Researcher: This site on a glutaredoxin family protein from Gammaproteobacteria mixes exposed aromatic and aliphatic side chains with charges of both signs. How does an antibody Fv cover the greasy parts while accommodating the charges?

The target is MAAAALQLFSRRGCHLCEDFERALQAWLEVHAPGLALEVIDIDGDEDLRKRYNADVPLLMLGDRLVLQYFFESDRMAQVVRQHV

The starting Fv, numbered sequentially along each chain, is VH: QVQLVQSGAEVKKPGSSVKVSCKASGGIISDYLISWVRQAPGQGLEWMGWIIPIDGTTNYAQKFQGRVIITADESSNTAYMELNSLKSEDTAVYYCAKEDVYWKDGEVRPLDGALDIWGQGTMVTVSS VL: DIVLTQTPLSLPVSLGDQASISCRSSQSLVNEYGFSLLHWYLQKPGQSPKLLIYKVSNQYSGVPDRFSGSGSGTDFTLKISRVEAEDLGVYFCSQGLEDGPFTFGAGTKLELK

Co-folded model of the target and the binder:
């Protein structure tokens, strides 16, 4: 299996980001525990901040935008099913 | 790296129809919203409508309501725009362009209208 | 439909100049999350438009730092700190509020004096 990882672009102090990450981690633990998740703080890199400032929380799988702002379990299931 | 590749240039007579294709490669069209935007020679950009392929939802600019049909075929990863009852003022370059979709409460909607990938454009010339 | 009024329609410059382009909306572009859905594109001669700035001030991937956007609500500005030859072309603002209709400004042609 390819070791592709989900990337969650996020920001500290962002309520949407915190709610999203919590829902995502809970979902992955139940439905895809082997799928890696990397959480990326966009404020730790000036280029990331410029690029993603208004976009967080943003969940990517490679170049594929999976979800933005709100977690949606049906979309996650769709993406995981297509990836596996 | 998503690319949108459009069908070739067309020359049409007034009163006829044109159907332009827009094939996605390097991406899955059901992830996107596909907008169609045209540009008459020497003119600005004019939004015609969009489709969200995953649920087939469309929205058309009022100016084109009744003349434009936007469709998508997931199996071929292709969107289409058909413009009927062509007039000389429909002479333009027709672009497809994509944005990502917004998922909330089991629904799919336009995210923000930012069209990040554009097709190369299709020149449609309407002349008698 | 939401009308976007760009000024100026033509902007003659010398290379190295600072350039400023205005886009004014007939109504607020703020969505339910507090973001203004105003975007900027550059169309070079013979090419498709390319996204430069989205949601007022976010640089799209690969866009040089000399491009910056600002504004809120109804008044928006695109600035180029030092114009280069590759920046010449027509700049369009656009709005993406709700489900549409989406609209564009008339364009600003950035050209050499």

Modeller: All structures and outcomes here are computed, and none has experimental confirmation. Each step mutates the parent, the best design so far.

Researcher: What does heavy-chain D31G/Y102F with light-chain Y54E/Q59G do to complex formation?

Modeller: It is predicted to be strongly disfavoured, so the parent stays. No reliable pose emerges. In the parent, heavy-chain D31 forms salt bridges with target R64 and R75, and light-chain Y54 hydrogen-bonds to target R51 and D55. Losing either could matter, but four mutations share the blame.

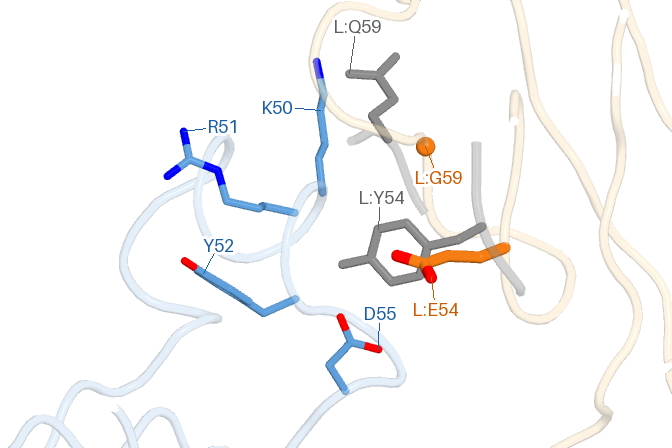
Light-chain Y54E/Q59G near target K50, R51 and D55, with old side chains gray, new ones orange and target residues blue. Only one of the repeated predictions is pictured each time, with dashes for its possible hydrogen bonds; the text counts only contacts that most of the models share.

Researcher: What's the binding outcome of heavy-chain W103Y with light-chain Y33W?

Modeller: A predicted improvement, giving a new parent. Heavy-chain Y103 keeps the tryptophan's contacts with target L67, E72 and R75. The larger light-chain W33 reaches target Y69 as well as F70, which may outweigh the loss of two backbone hydrogen bonds to target E72.

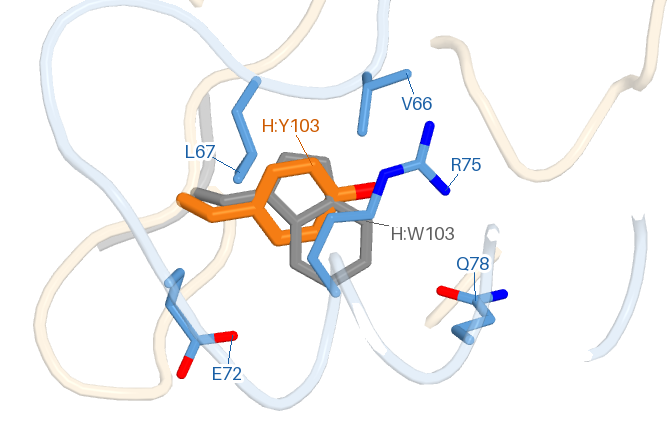
Heavy-chain W103Y beside target L67, E72 and R75.

Researcher: How does heavy-chain I28Y/Y103W compare with the parent?

Modeller: Predicted binding is on a par, and neither mutation is kept. Y28 adds target Q82 to its contact with R64, and W103 meets the same partners as tyrosine. Either ring seems acceptable there.

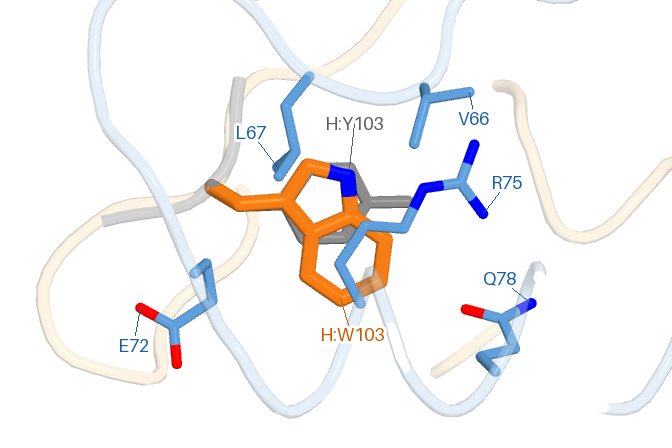
Heavy-chain Y103W beside target L67, E72 and R75.

Researcher: Is binding diminished or enhanced by heavy-chain D31S with light-chain S61D?

Modeller: Greatly diminished in the prediction, with no dependable pose. Light-chain S61 only grazes target R51, whereas heavy-chain D31 pairs with two arginines. Neutral serine cannot supply those salt bridges, the likelier cause.

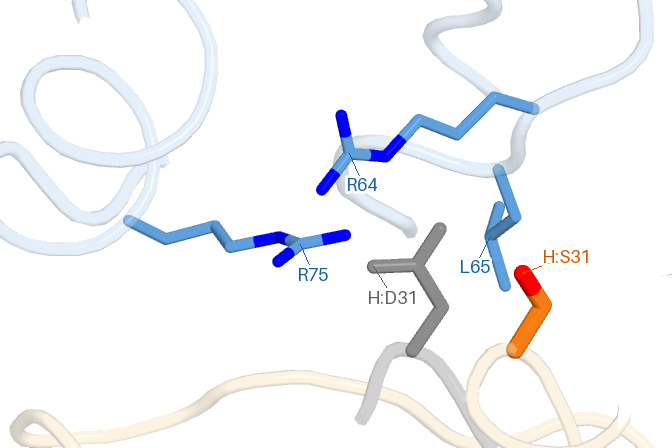
Heavy-chain D31S near target R64 and R75.

Researcher: What is expected of heavy-chain D100N/L111I?

Modeller: Binding is likely much improved, and both are carried forward. Position 100 still lies against target L65, and 111 against Q68 and Y69, so the contacts explain little. A neutral amide may be easier than a carboxylate to bury beside leucine, and isoleucine may fit more snugly.

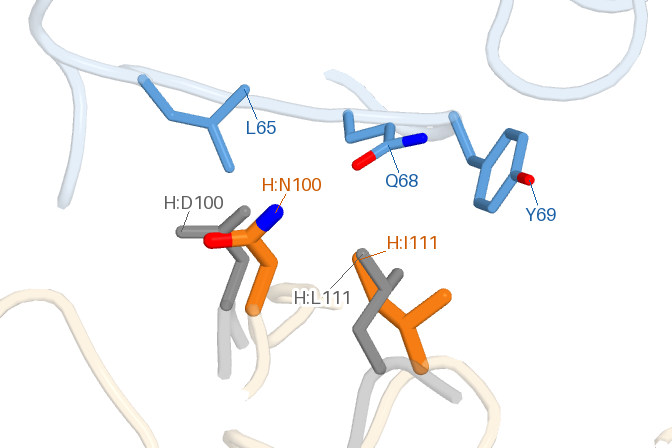
Heavy-chain D100N/L111I with target L65, Q68 and Y69.

Researcher: How does complex formation respond to heavy-chain S30G/Y102L with light-chain F35Y/Y54D?

Modeller: It is predicted to be favoured, making this the parent. Heavy-chain L102 adds target Y69 to F70, light-chain Y35 settles against target A54 and Y69, and heavy-chain Y103 gains a hydrogen bond to target R75. Heavy-chain position 30 has no stable contact. Light-chain D54 trades a hydrogen bond for a like charge near target D55, so it may simply be carried along by the better packing.

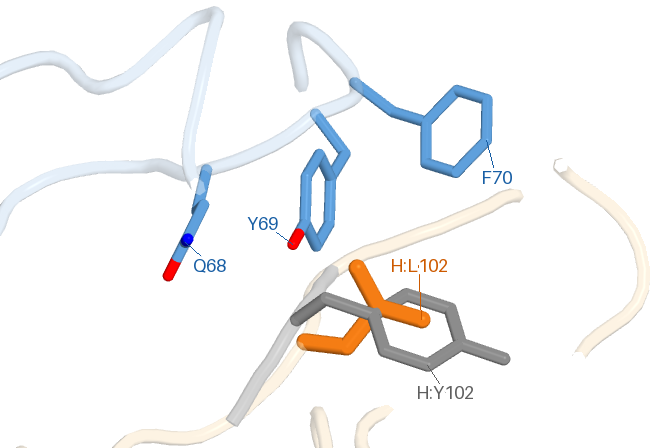
Heavy-chain Y102L beside target Q68, Y69 and F70.

Researcher: What's the outcome of heavy-chain G106H with light-chain N58W?

Modeller: A large predicted reduction in binding, and the pose becomes uncertain. Light-chain N58 hydrogen-bonds to target D55 and the backbone of N53 and A54, a network that bulky tryptophan is unlikely to reproduce. Replacing heavy-chain G106, which skims target E72, could also strain its loop.

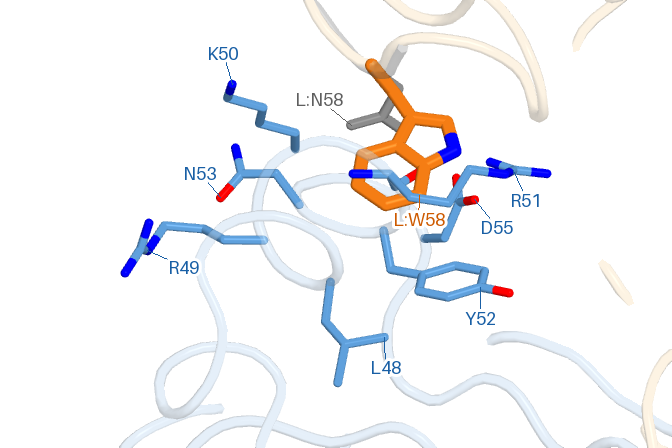
Light-chain N58W, laid onto the parent's pose, near target N53 and D55.

Researcher: How does light-chain L29I/V30L compare with the parent?

Modeller: Modelled binding is level, so the parent stands. Neither position holds a lasting target contact before or after these conservative swaps.

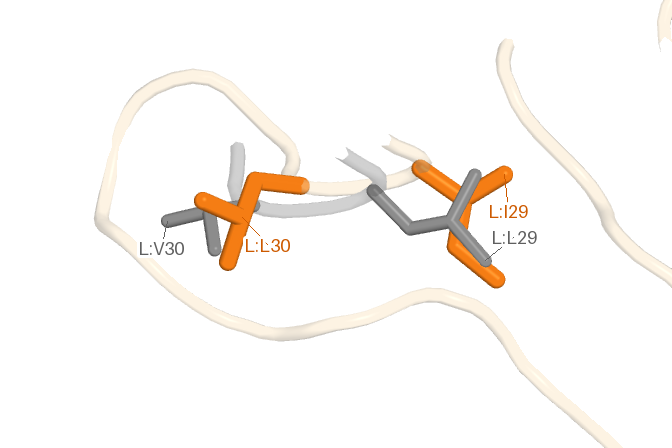
Light-chain L29I/V30L, with no target residue close enough to draw.

Researcher: Is binding diminished or enhanced by light-chain L29I/G100Y?

Modeller: Neither, in the prediction, and the pair is dropped. Both positions stay off the interface, where even a new ring finds no partner.

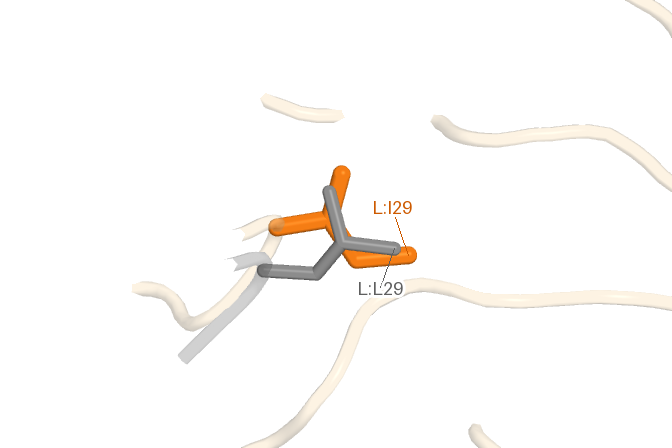
Light-chain L29I, with no target residue close enough to draw.

Researcher: What is expected of heavy-chain Y103E with light-chain S61T?

Modeller: Binding is likely severely impaired. Heavy-chain E103 gains a salt bridge to target R75 but gives up packing on L67 and E72, while light-chain 61 stays marginal. A charge pair apparently cannot replace the ring's coverage.

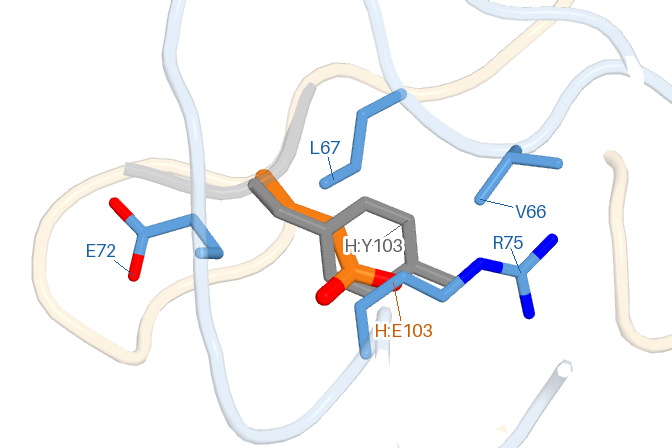
Heavy-chain Y103E beside target L67, E72 and R75.

Researcher: What do heavy-chain D31A/Y103W and light-chain N58L/Q59D do to complex formation?

Modeller: It is predicted to be heavily disfavoured, without a trustworthy pose. Heavy-chain W103 was tolerated earlier, so suspicion falls on removing the heavy-chain D31 carboxylate and light-chain N58 amide. Light-chain Q59, which lies against target K50, changes too.

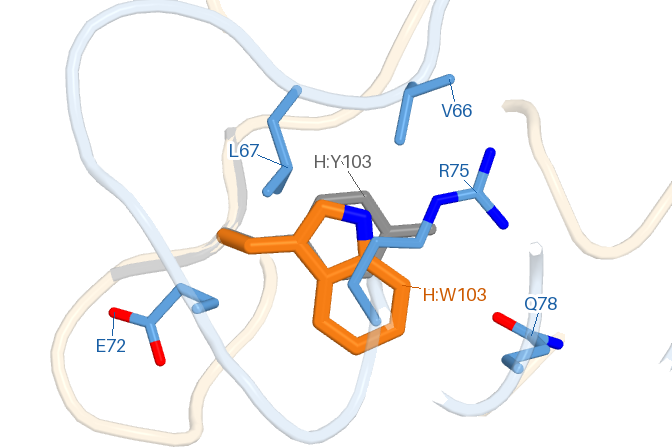
Heavy-chain Y103W with target L67, E72 and R75.

Researcher: What's the outcome of heavy-chain I54L/Y103L/K104Y with light-chain V56A?

Modeller: A steep predicted drop in binding. Heavy-chain L103 keeps tyrosine's packing partners but cannot hydrogen-bond to target R75, and light-chain W33 loses target Y69. Heavy-chain 104 still meets target F70, and the other two positions are peripheral. Losing the ring at 103 is a plausible but unisolated cause.

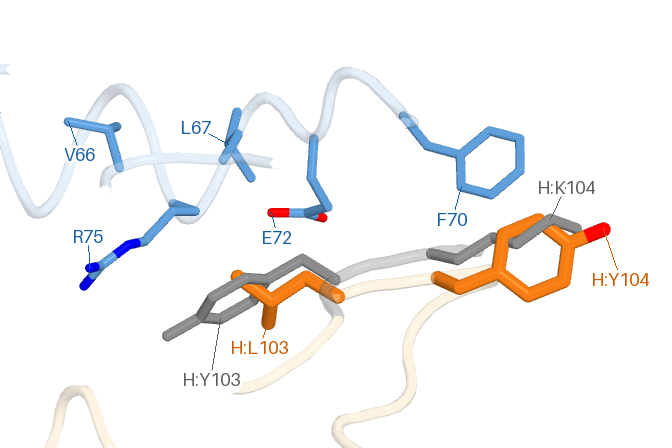
Heavy-chain Y103L/K104Y with target L67, F70, E72 and R75.

Researcher: How does heavy-chain L102Y/I111L with light-chain Y35F/D54Y compare with the parent?

Modeller: Predicted binding declines with these four reversions. Heavy-chain 102 loses target Y69, heavy-chain 111 loses target Q68, and light-chain 35 pulls back from target A54 and Y69. Light-chain Y54 regains its hydrogen bond to target D55, seemingly too little to compensate.

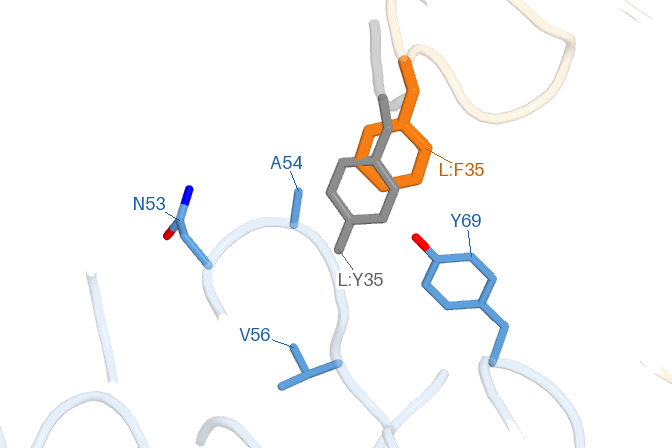
Light-chain Y35F near target A54 and Y69.

Researcher: Is binding diminished or enhanced by heavy-chain Y103A/I111V?

Modeller: Sharply diminished, as modelled. A103 retains only target E72, losing L67 and R75, and V111 scarcely reaches target Q68 and Y69. Both side chains look too short to cover this surface.

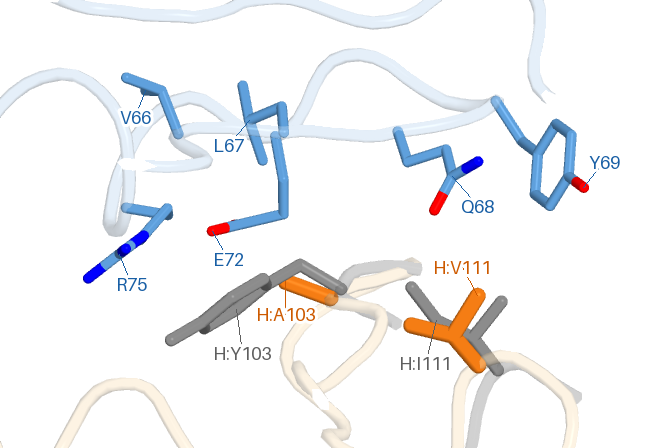
Heavy-chain Y103A/I111V with target L67, Q68, Y69, E72 and R75.

Researcher: What is expected of light-chain Y35R/S61V?

Modeller: Binding is likely comparable, so the parent remains. R35 preserves the packing on target A54 and Y69 and adds hydrogen bonds to the backbone of A54 and V56, perhaps offset by the cost of burying a charge. V61 stays at the rim.

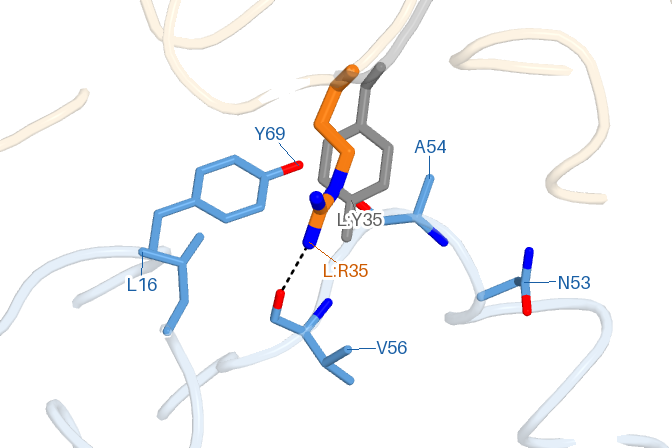
Light-chain Y35R near target A54, V56 and Y69.

Researcher: How does complex formation respond to heavy-chain L102R with light-chain S61K?

Modeller: It is predicted to be disfavoured. Heavy-chain R102 only brushes target Q68 and F70, where leucine packed against Y69 and F70. Light-chain 61 still just skims target R51, so lost hydrophobic contact is the likelier explanation.

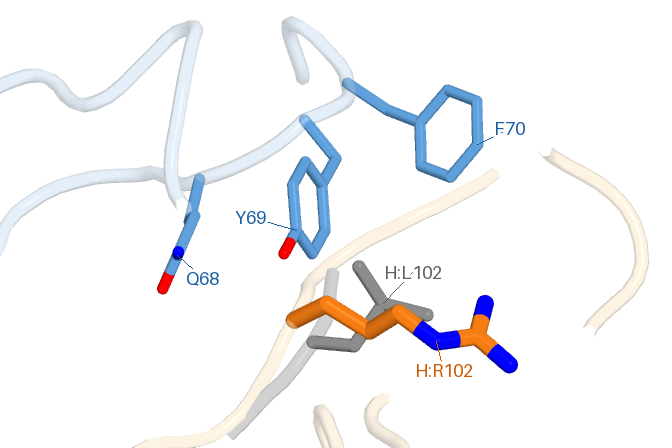
Heavy-chain L102R beside target Q68, Y69 and F70.

Researcher: Which design is best overall?

Modeller: The one carrying heavy-chain S30G/D100N/Y102L/W103Y/L111I and light-chain Y33W/F35Y/Y54D. It is predicted to bind far better than the start, with a confidently modelled interface.

Its sequence is VH: QVQLVQSGAEVKKPGSSVKVSCKASGGIIGDYLISWVRQAPGQGLEWMGWIIPIDGTTNYAQKFQGRVIITADESSNTAYMELNSLKSEDTAVYYCAKENVLYKDGEVRPIDGALDIWGQGTMVTVSS VL: DIVLTQTPLSLPVSLGDQASISCRSSQSLVNEWGYSLLHWYLQKPGQSPKLLIDKVSNQYSGVPDRFSGSGSGTDFTLKISRVEAEDLGVYFCSQGLEDGPFTFGAGTKLELK

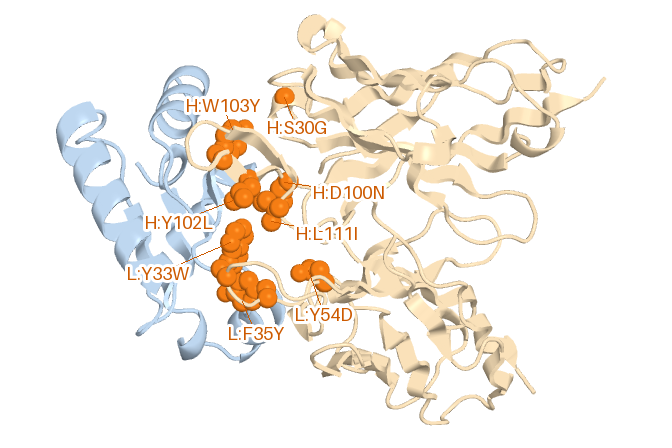
The final complex, with the target pale blue, the binder pale orange and side chains that differ from the start as orange spheres.

Researcher: What does this target want from a binder?

Modeller: The predictions favour close packing around target Y69 and F70, supplied by leucine at heavy-chain 102, isoleucine at heavy-chain 111, tryptophan at light-chain 33, and tyrosine or arginine at light-chain 35. They favour an aromatic ring at heavy-chain 103 across target L67, E72 and R75, and neutral asparagine at heavy-chain 100 beside target L65.

Two polar anchors appear to flank this packing: heavy-chain D31 against target R64 and R75, and light-chain N58 against target N53, A54 and D55. Every variant replacing either loses a reliable pose, though always alongside other mutations, so these assignments are inferences.

The predictions argue against removing those anchors, shrinking heavy-chain 103 or 111, or putting charge at heavy-chain 102 or 103 at the expense of packing. Mutations away from the interface offer no predicted gain on their own.